Researcher: The target is a cobalamin B12-binding domain protein: MAQAQSSESNTSGSEGPAGKGRKLRILVAKPGLDGHDRGAKVVARALADAGYEVVYTGLHQTPEMIAATAVQEAVDAVGLSIMSGAHLTLFPAVIEALGSRGMGEVLVFGGGIVPKDDIPKLSEMGVARIFTPGATTQEIIDWVETYVRPRAEAGDA

The starting minibinder is: RRHLSLRRRRELILEFLRRKFARADEEQRRHMRGLMDMVDSYFEAGGQDDEEFAAMGLAYVDPDTGEEVEFDTLDEIIDYLEELAEEALQ

Predicted starting complex, target first:
Amino acid sequence: MAQAQSSESNTSGSEGPAGKGRKLRILVAKPGLDGHDRGAKVVARALADAGYEVVYTGLHQTPEMIAATAVQEAVDAVGLSIMSGAHLTLFPAVIEALGSRGMGEVLVFGGGIVPKDDIPKLSEMGVARIFTPGATTQEIIDWVETYVRPRAEAGDA
Amino acid sequence: RRHLSLRRRRELILEFLRRKFARADEEQRRHMRGLMDMVDSYFEAGGQDDEEFAAMGLAYVDPDTGEEVEFDTLDEIIDYLEELAEEALQ
């Protein structure tokens, strides 16, 4: 019975901030030694204003600290701001740390000052999206709404 | 000081960044290449900022001093780089 809903008139984007499911939770972090976090804070505020729950870890987080927070807060995605040129080291380190903690299905996205030739390398390492300079906060919000889904809960408590 | 064409402004900034790139270590070189791509995209779009803040942040990290300067808009970081490039010619 209940299967009368065979019509899928709803869009797959119904998982947005105002969807019927729980609010998605996004971790925003700035790993490494960068001295300023202005852009990361702006992105965190924009996501919060759009209705997402945001965990902002602050400056100078190690990949292990980021992954530990992601588990503790049960986040649905992780966004990294990296402007130092360490992106080829820090992105895969965060991804590995997440994977070792059973969070391997959580999308990792990011941005900062990343050359275009490095984007395919990051994609091969498992980064779901890199936003280049000039991308707007609305583009990030739109991407999150389109692609981030609640963390898979099968076999996980 | 004369008004420069968009092409000349781009060339001025890119030449400055290439000189910094030549002296940078591997991570700093990636930062410099990212800046060069940003400069190319900015001028390819017409050289005027009608978009909001770049996602995840805008910064220049100087490979010689390690100083980091953050910016809110593409116009701001482009103006800053142009100023540095002009100073380097003096």

Every structure and binding outcome here is computed, and none is measured. Would you expect M38L with F71L to loosen this binder's hold on the target?

Modeller: Yes, the predicted hold is far looser. The binder's M38, in helix 2, rests against the target's P133, while its F71, in strand 2, only grazes the target's R38. The variant has no reliable placement on the target. Leucine may lack the reach of either original side chain, but the two effects can't be separated.

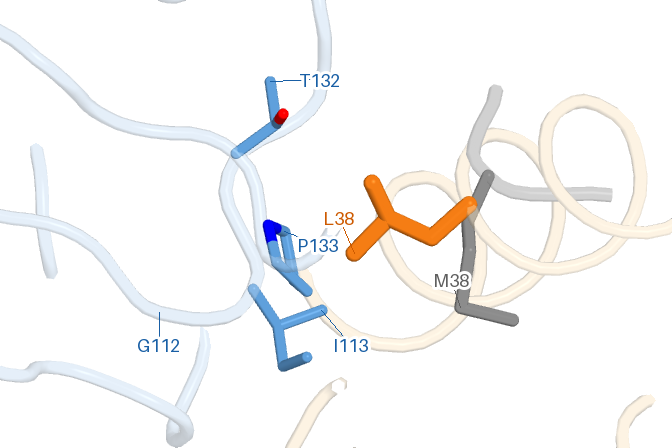
M38L near the target's I113 and P133, with the old side chain gray, the new one orange and target residues blue. These views use one predicted model apiece and draw its polar contacts as dashes; the text follows the consensus of the predictions, so the two can differ.

Researcher: Is the interaction likely to be reinforced by L35S and E51F?

Modeller: No, it is likely left about as is. Serine at binder position 35, in helix 2, gives up most of leucine's contact with the target's I113. The loop residue E51 skims the target's T136, and phenylalanine only skims G134 and T136. Both positions seem to have some latitude, but neither change is kept.

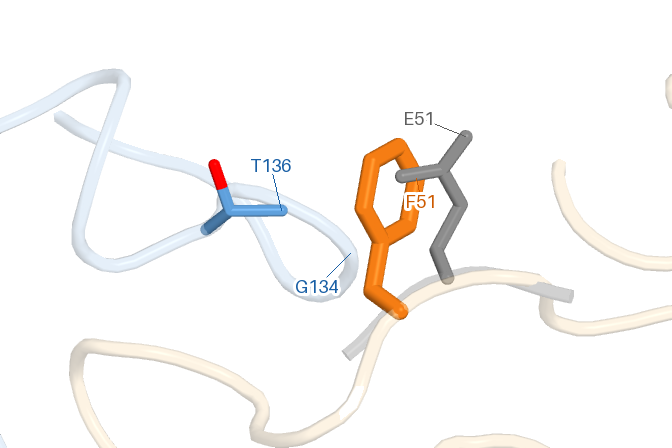
E51F with the target's G134 and T136.

Researcher: Do A55L, G57P and E68K together compromise binding relative to the working design?

Modeller: Yes, severely, in the prediction. The binder's loop residue A55 nestles against the target's F131, A135 and I140 and makes a backbone hydrogen bond with A135. Leucine loses that bond and touches only lightly. P57 gains packing on the target's S81 and M83, and K68 trades an unfavorable charge near the target's D34 for a hydrogen bond to its L33 backbone. However, the binder's M56 loses its bond to the target's S81, and other anchors slip. I infer that the loop sits differently, perhaps because proline restricts a backbone that glycine leaves flexible.

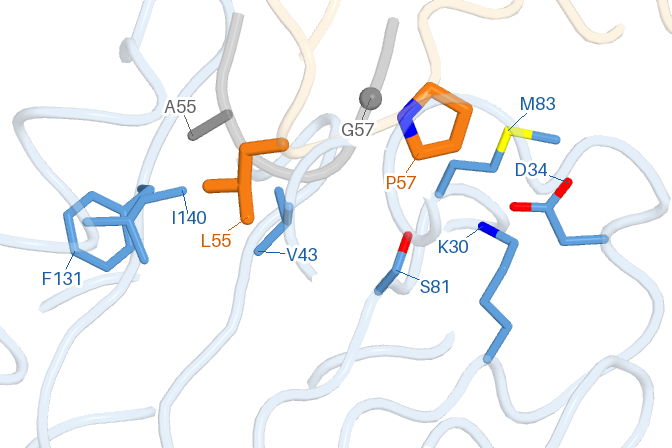
A55L and G57P among target residues including V43, S81, M83, F131 and I140.

Researcher: What's the binding verdict on G34P with M38L?

Modeller: Unfavorable: much weaker predicted binding, with no dependable pose. The binder's G34 lies in helix 2, just touching the target's I113, V114 and P115. Proline could disrupt that helix, but M38L again alters the residue lying on the target's P133, so either could be responsible.

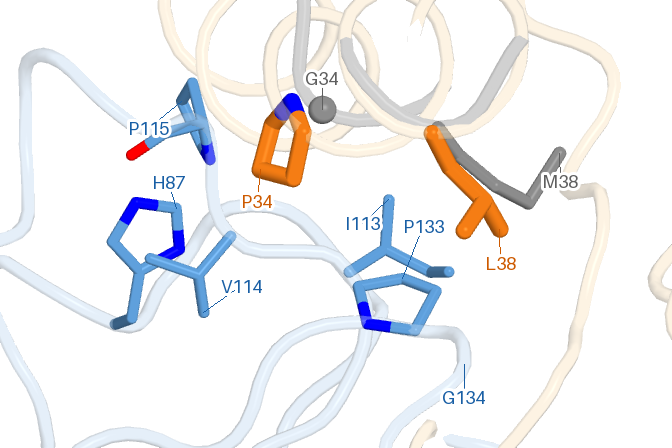
G34P and M38L overlaid on the earlier pose, near the target's I113, V114, P115 and P133.

Researcher: What is the expected affinity change for the R30Y, R33Y variant?

Modeller: A large decrease. Both arginines belong to the binder's helix 2. R30 lies along the target's G85, H87 and L88 and hydrogen bonds to the G85 backbone. R33 rests on the target's P115 and forms a salt bridge with D118. With tyrosines, no convincing complex emerges. Stiff, neutral rings may be poor substitutes for long, flexible, positive side chains here.

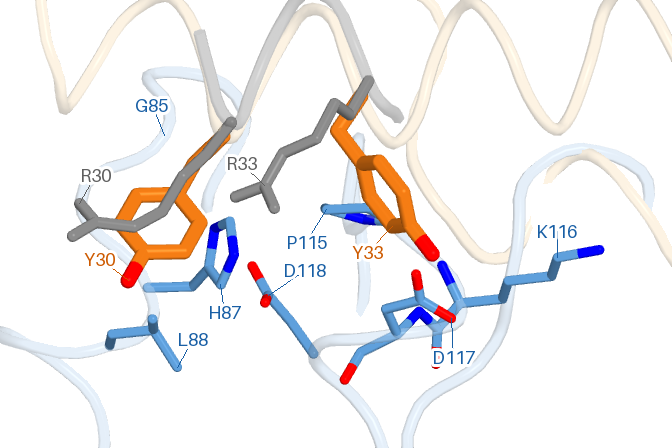
R30Y and R33Y overlaid on the earlier pose, near the target's G85, H87, L88, P115 and D118.

Researcher: Would you keep the E52D, M56F variant or drop it?

Modeller: Keep it; predicted binding improves. The binder's loop residue M56 occupies a pocket formed by the target's V43, L80, S81, G110, G111 and I140. Phenylalanine retains all of these, along with the backbone hydrogen bond to S81, and also reaches F109 and F131. Meanwhile, D52 gives up a faint touch on the target's T136, and the binder's R30 loses its hydrogen bond. A ring filling the hydrophobic pocket more fully is the likeliest explanation, though M56F isn't tested alone. This becomes the working design.

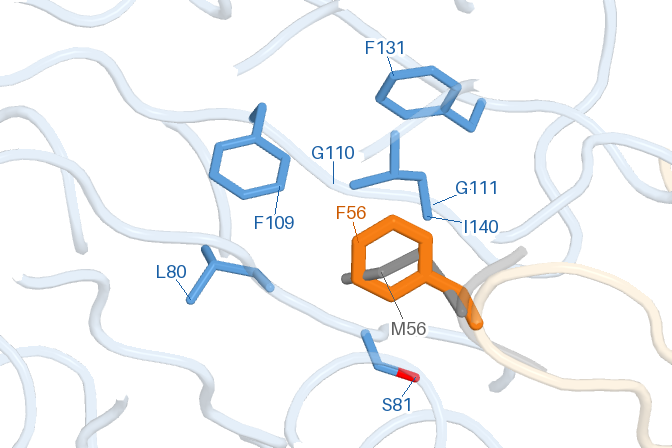
M56F with the target's L80, S81, F109, G110, G111, F131 and I140.

Researcher: Would you expect L35Y with L74Q to loosen the hold?

Modeller: Yes, it is predicted to loosen greatly. Tyrosine lies against the target's I113 just as leucine does. In the binder's helix 3, Q74 turns a glancing contact into packing and a hydrogen bond with the backbone of the target's P133. The binder's H31 takes over from E27 against the target's G85. These contacts don't explain the loss, and the variant is set aside.

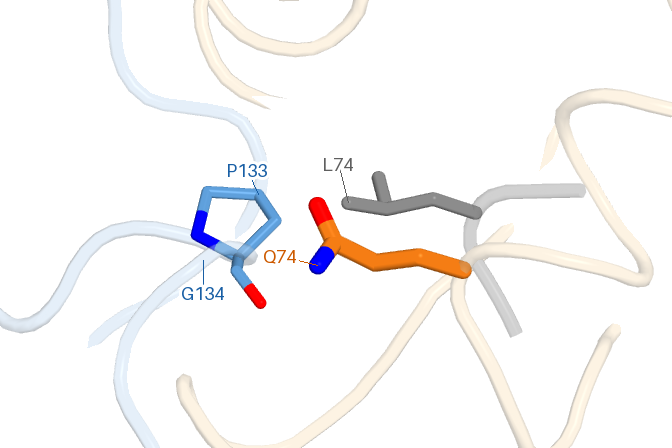
L74Q with the target's P133 and G134.

Researcher: Is the interaction likely to be reinforced by A55I and E68V?

Modeller: No, it likely stays much the same. Isoleucine keeps alanine's contacts with the target's A135, T136 and I140 and adds F131 and T137, so bulk alone probably doesn't explain the earlier A55L result. In strand 2, V68 loses the hydrogen bond that glutamate now makes to the target's G35 backbone, while the binder's E70 gains one to the target's H36. Gains and losses may cancel, and the working design stands.

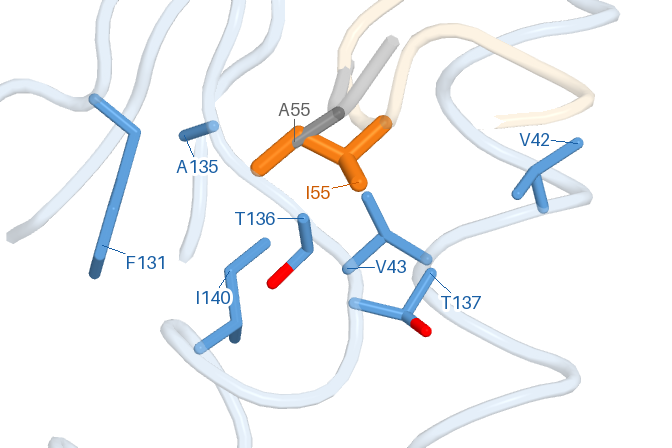
A55I with target residues including F131, A135, T136, T137 and I140.

Researcher: Does E27I with D37L compromise binding relative to the working design?

Modeller: Yes, the modelled loss is large, and the binder finds no clear pose. In its helix 2, E27 leans on the target's G85 and A86, while D37 lies against the target's K116 and hydrogen bonds to its backbone. Leucine's side chain cannot make that bond, a plausible cost, although E27I may contribute too.

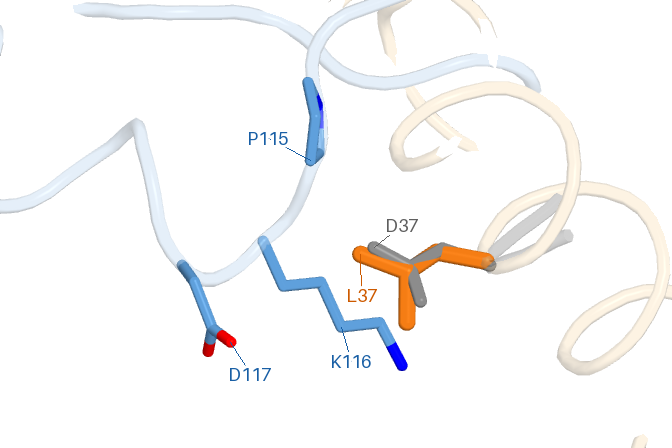
D37L overlaid on the earlier pose, beside the target's P115, K116 and D117.

Researcher: What's the binding verdict on R2H, F53D and V61I?

Modeller: Favorable: stronger predicted binding. Binder position 2 makes no lasting contact with either side chain. The loop residue F53 by now only brushes the target's A135, and aspartate is similarly peripheral. In strand 1, V61 hardly reaches the target's M83, whereas the longer isoleucine settles against S84. The binder's A55 also gains a backbone hydrogen bond with the target's V43 and contact with T137, and its L74 meets the target's G134. The gain may come from a snugger overall fit, with no single change provably responsible. All three enter the working design.

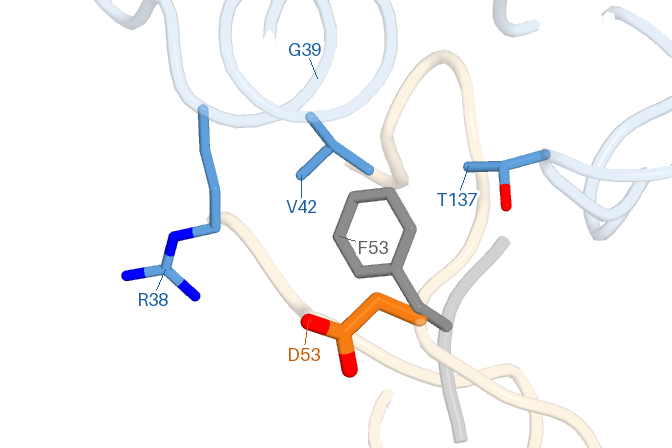
F53D near the target's R38, G39, V42 and T137.

Researcher: What is the expected affinity change for the G34K, A59E, E68D variant?

Modeller: A steep decrease, with no trustworthy pose. Lysine adds bulk where the binder's helix 2 passes the target's I113 to P115. A59E, in strand 1, brings a charge near the target's hydrophobic M83 and I113. E68D shortens a side chain resting on the target's H36 while keeping a negative charge near its D34. Any of these could hurt.

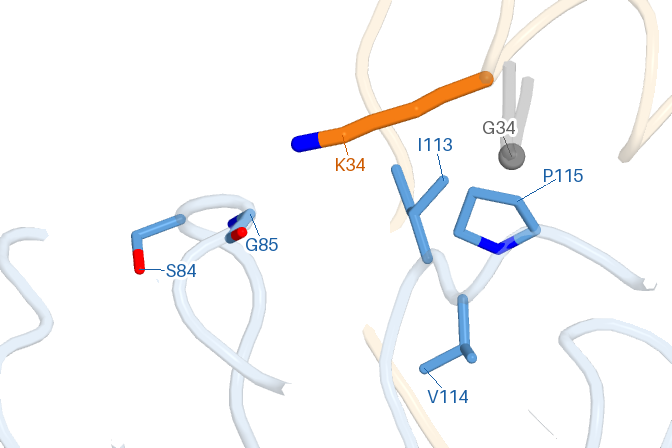
G34K near the target's S84, G85, I113, V114 and P115.

Researcher: Would you keep the D37N, E68F, F71L variant or drop it?

Modeller: Drop it; predicted binding suffers badly, and the placement becomes uncertain. Asparagine can still hydrogen bond, but lacks the charge of the binder's D37 beside the target's K116. F68 removes the repulsion from the target's D34 but brings a bulky ring to its H36. F71L appears in a second poor variant, so the binder's F71 might support its own fold despite scarcely meeting the target.

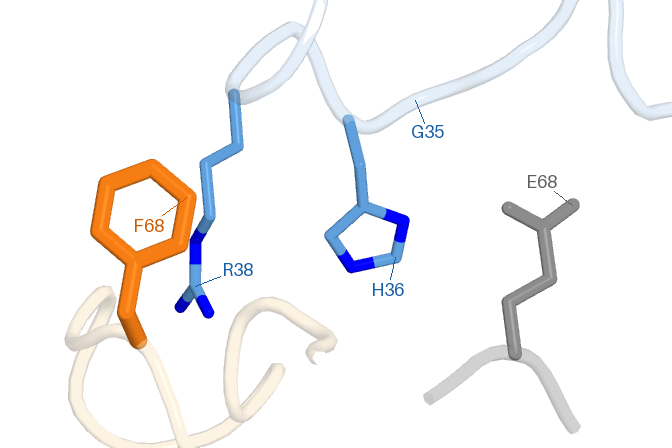
E68F overlaid on the earlier pose, near the target's G35, H36 and R38.

Researcher: Would you expect R33K with D49A to loosen the hold?

Modeller: No, the predicted hold is essentially unchanged. The binder's R33 no longer shows its salt bridge in the working design, and lysine, also long and positive, preserves its contact with the target's P115. The binder's loop position 49 has no persistent contact either way. Its A55 loses the bond with the target's V43, apparently at little cost. Neither change is carried forward.

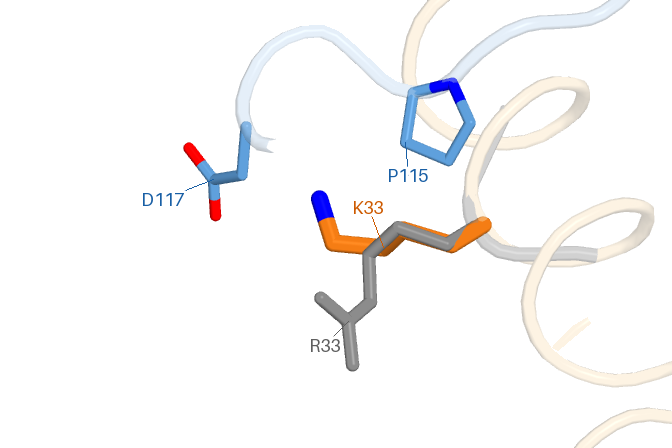
R33K with the target's P115 and D117.

Researcher: Is the interaction likely to be reinforced by H31F and D37H?

Modeller: No, it is likely undermined. In the binder's helix 2, F31 still covers the target's I113 but cannot make histidine's hydrogen bond to the M83 backbone. H37 keeps the bond to the target's K116, adds one to V114, and reaches P115 and T132. Yet the binder's I61 leaves the target's S84, and the bond between binder A55 and target V43 goes. The new contacts seem not to repay these losses.

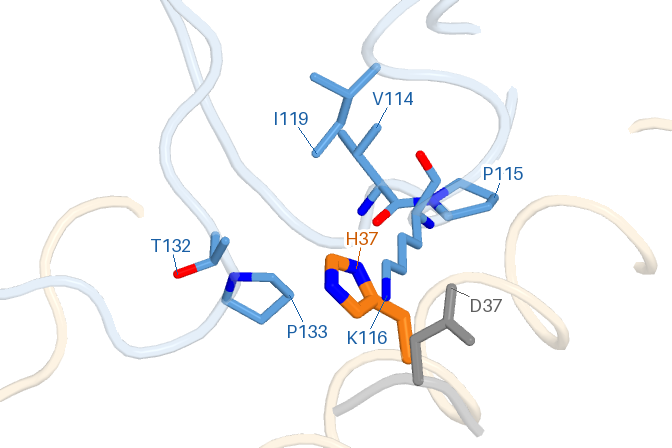
D37H with target residues including V114, P115, K116 and T132.

Researcher: Does H31D with G34I compromise binding relative to the working design?

Modeller: Yes, it is predicted to bind far more weakly, without a well-defined pose. Aspartate replaces the ring against the target's I113 and would not normally donate a hydrogen bond to the M83 backbone. Isoleucine may crowd the target's I113 to P115. Every replacement of the binder's G34 accompanies a large loss, though always alongside other changes.

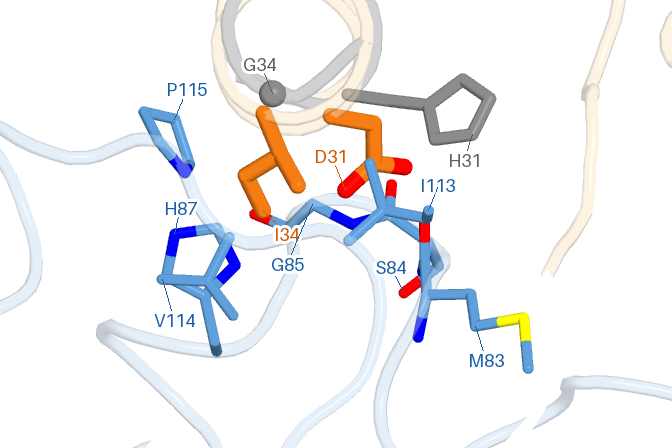
G34I and H31D overlaid on the earlier pose, near the target's M83, I113, V114 and P115.

Researcher: Which design comes out best overall?

Modeller: The one carrying R2H, E52D, F53D, M56F and V61I. It is predicted to bind better than the start, with a confidently modelled interface: RHHLSLRRRRELILEFLRRKFARADEEQRRHMRGLMDMVDSYFEAGGQDDEDDAAFGLAYIDPDTGEEVEFDTLDEIIDYLEELAEEALQ

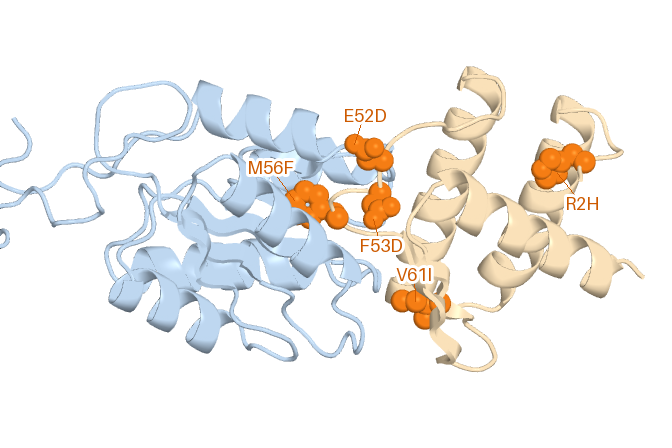
The whole final complex, with the target pale blue, the binder pale orange and side chains that differ from the start as orange spheres.

Researcher: What does this target want from a binder?

Modeller: The predictions favor an aromatic side chain at binder position 56, filling the pocket lined by the target's V43, L80, F109, F131 and I140, with a backbone bond to S81. Around it, they favor alanine at 55, with isoleucine tolerated, glycine at 57, and isoleucine at 61 against the target's S84.

Along the binder's helix 2, they favor arginine at 30, histidine at 31 bonding to the target's M83, and glycine at 34. Position 33 suits arginine or lysine, 37 aspartate beside the target's K116, and 38 methionine on its P133. The binder's E70 and D72 supply acidic partners for the target's R38, though neither is varied.

The predictions argue against bulk or proline at binder position 34, tyrosines at 30 and 33, leucine at 38 or 71, and losing the hydrogen bond at 31. These cautions are inferences from combined changes. Extra contacts alone don't ensure stronger predicted binding, and they seem most useful when the existing anchors stay in place.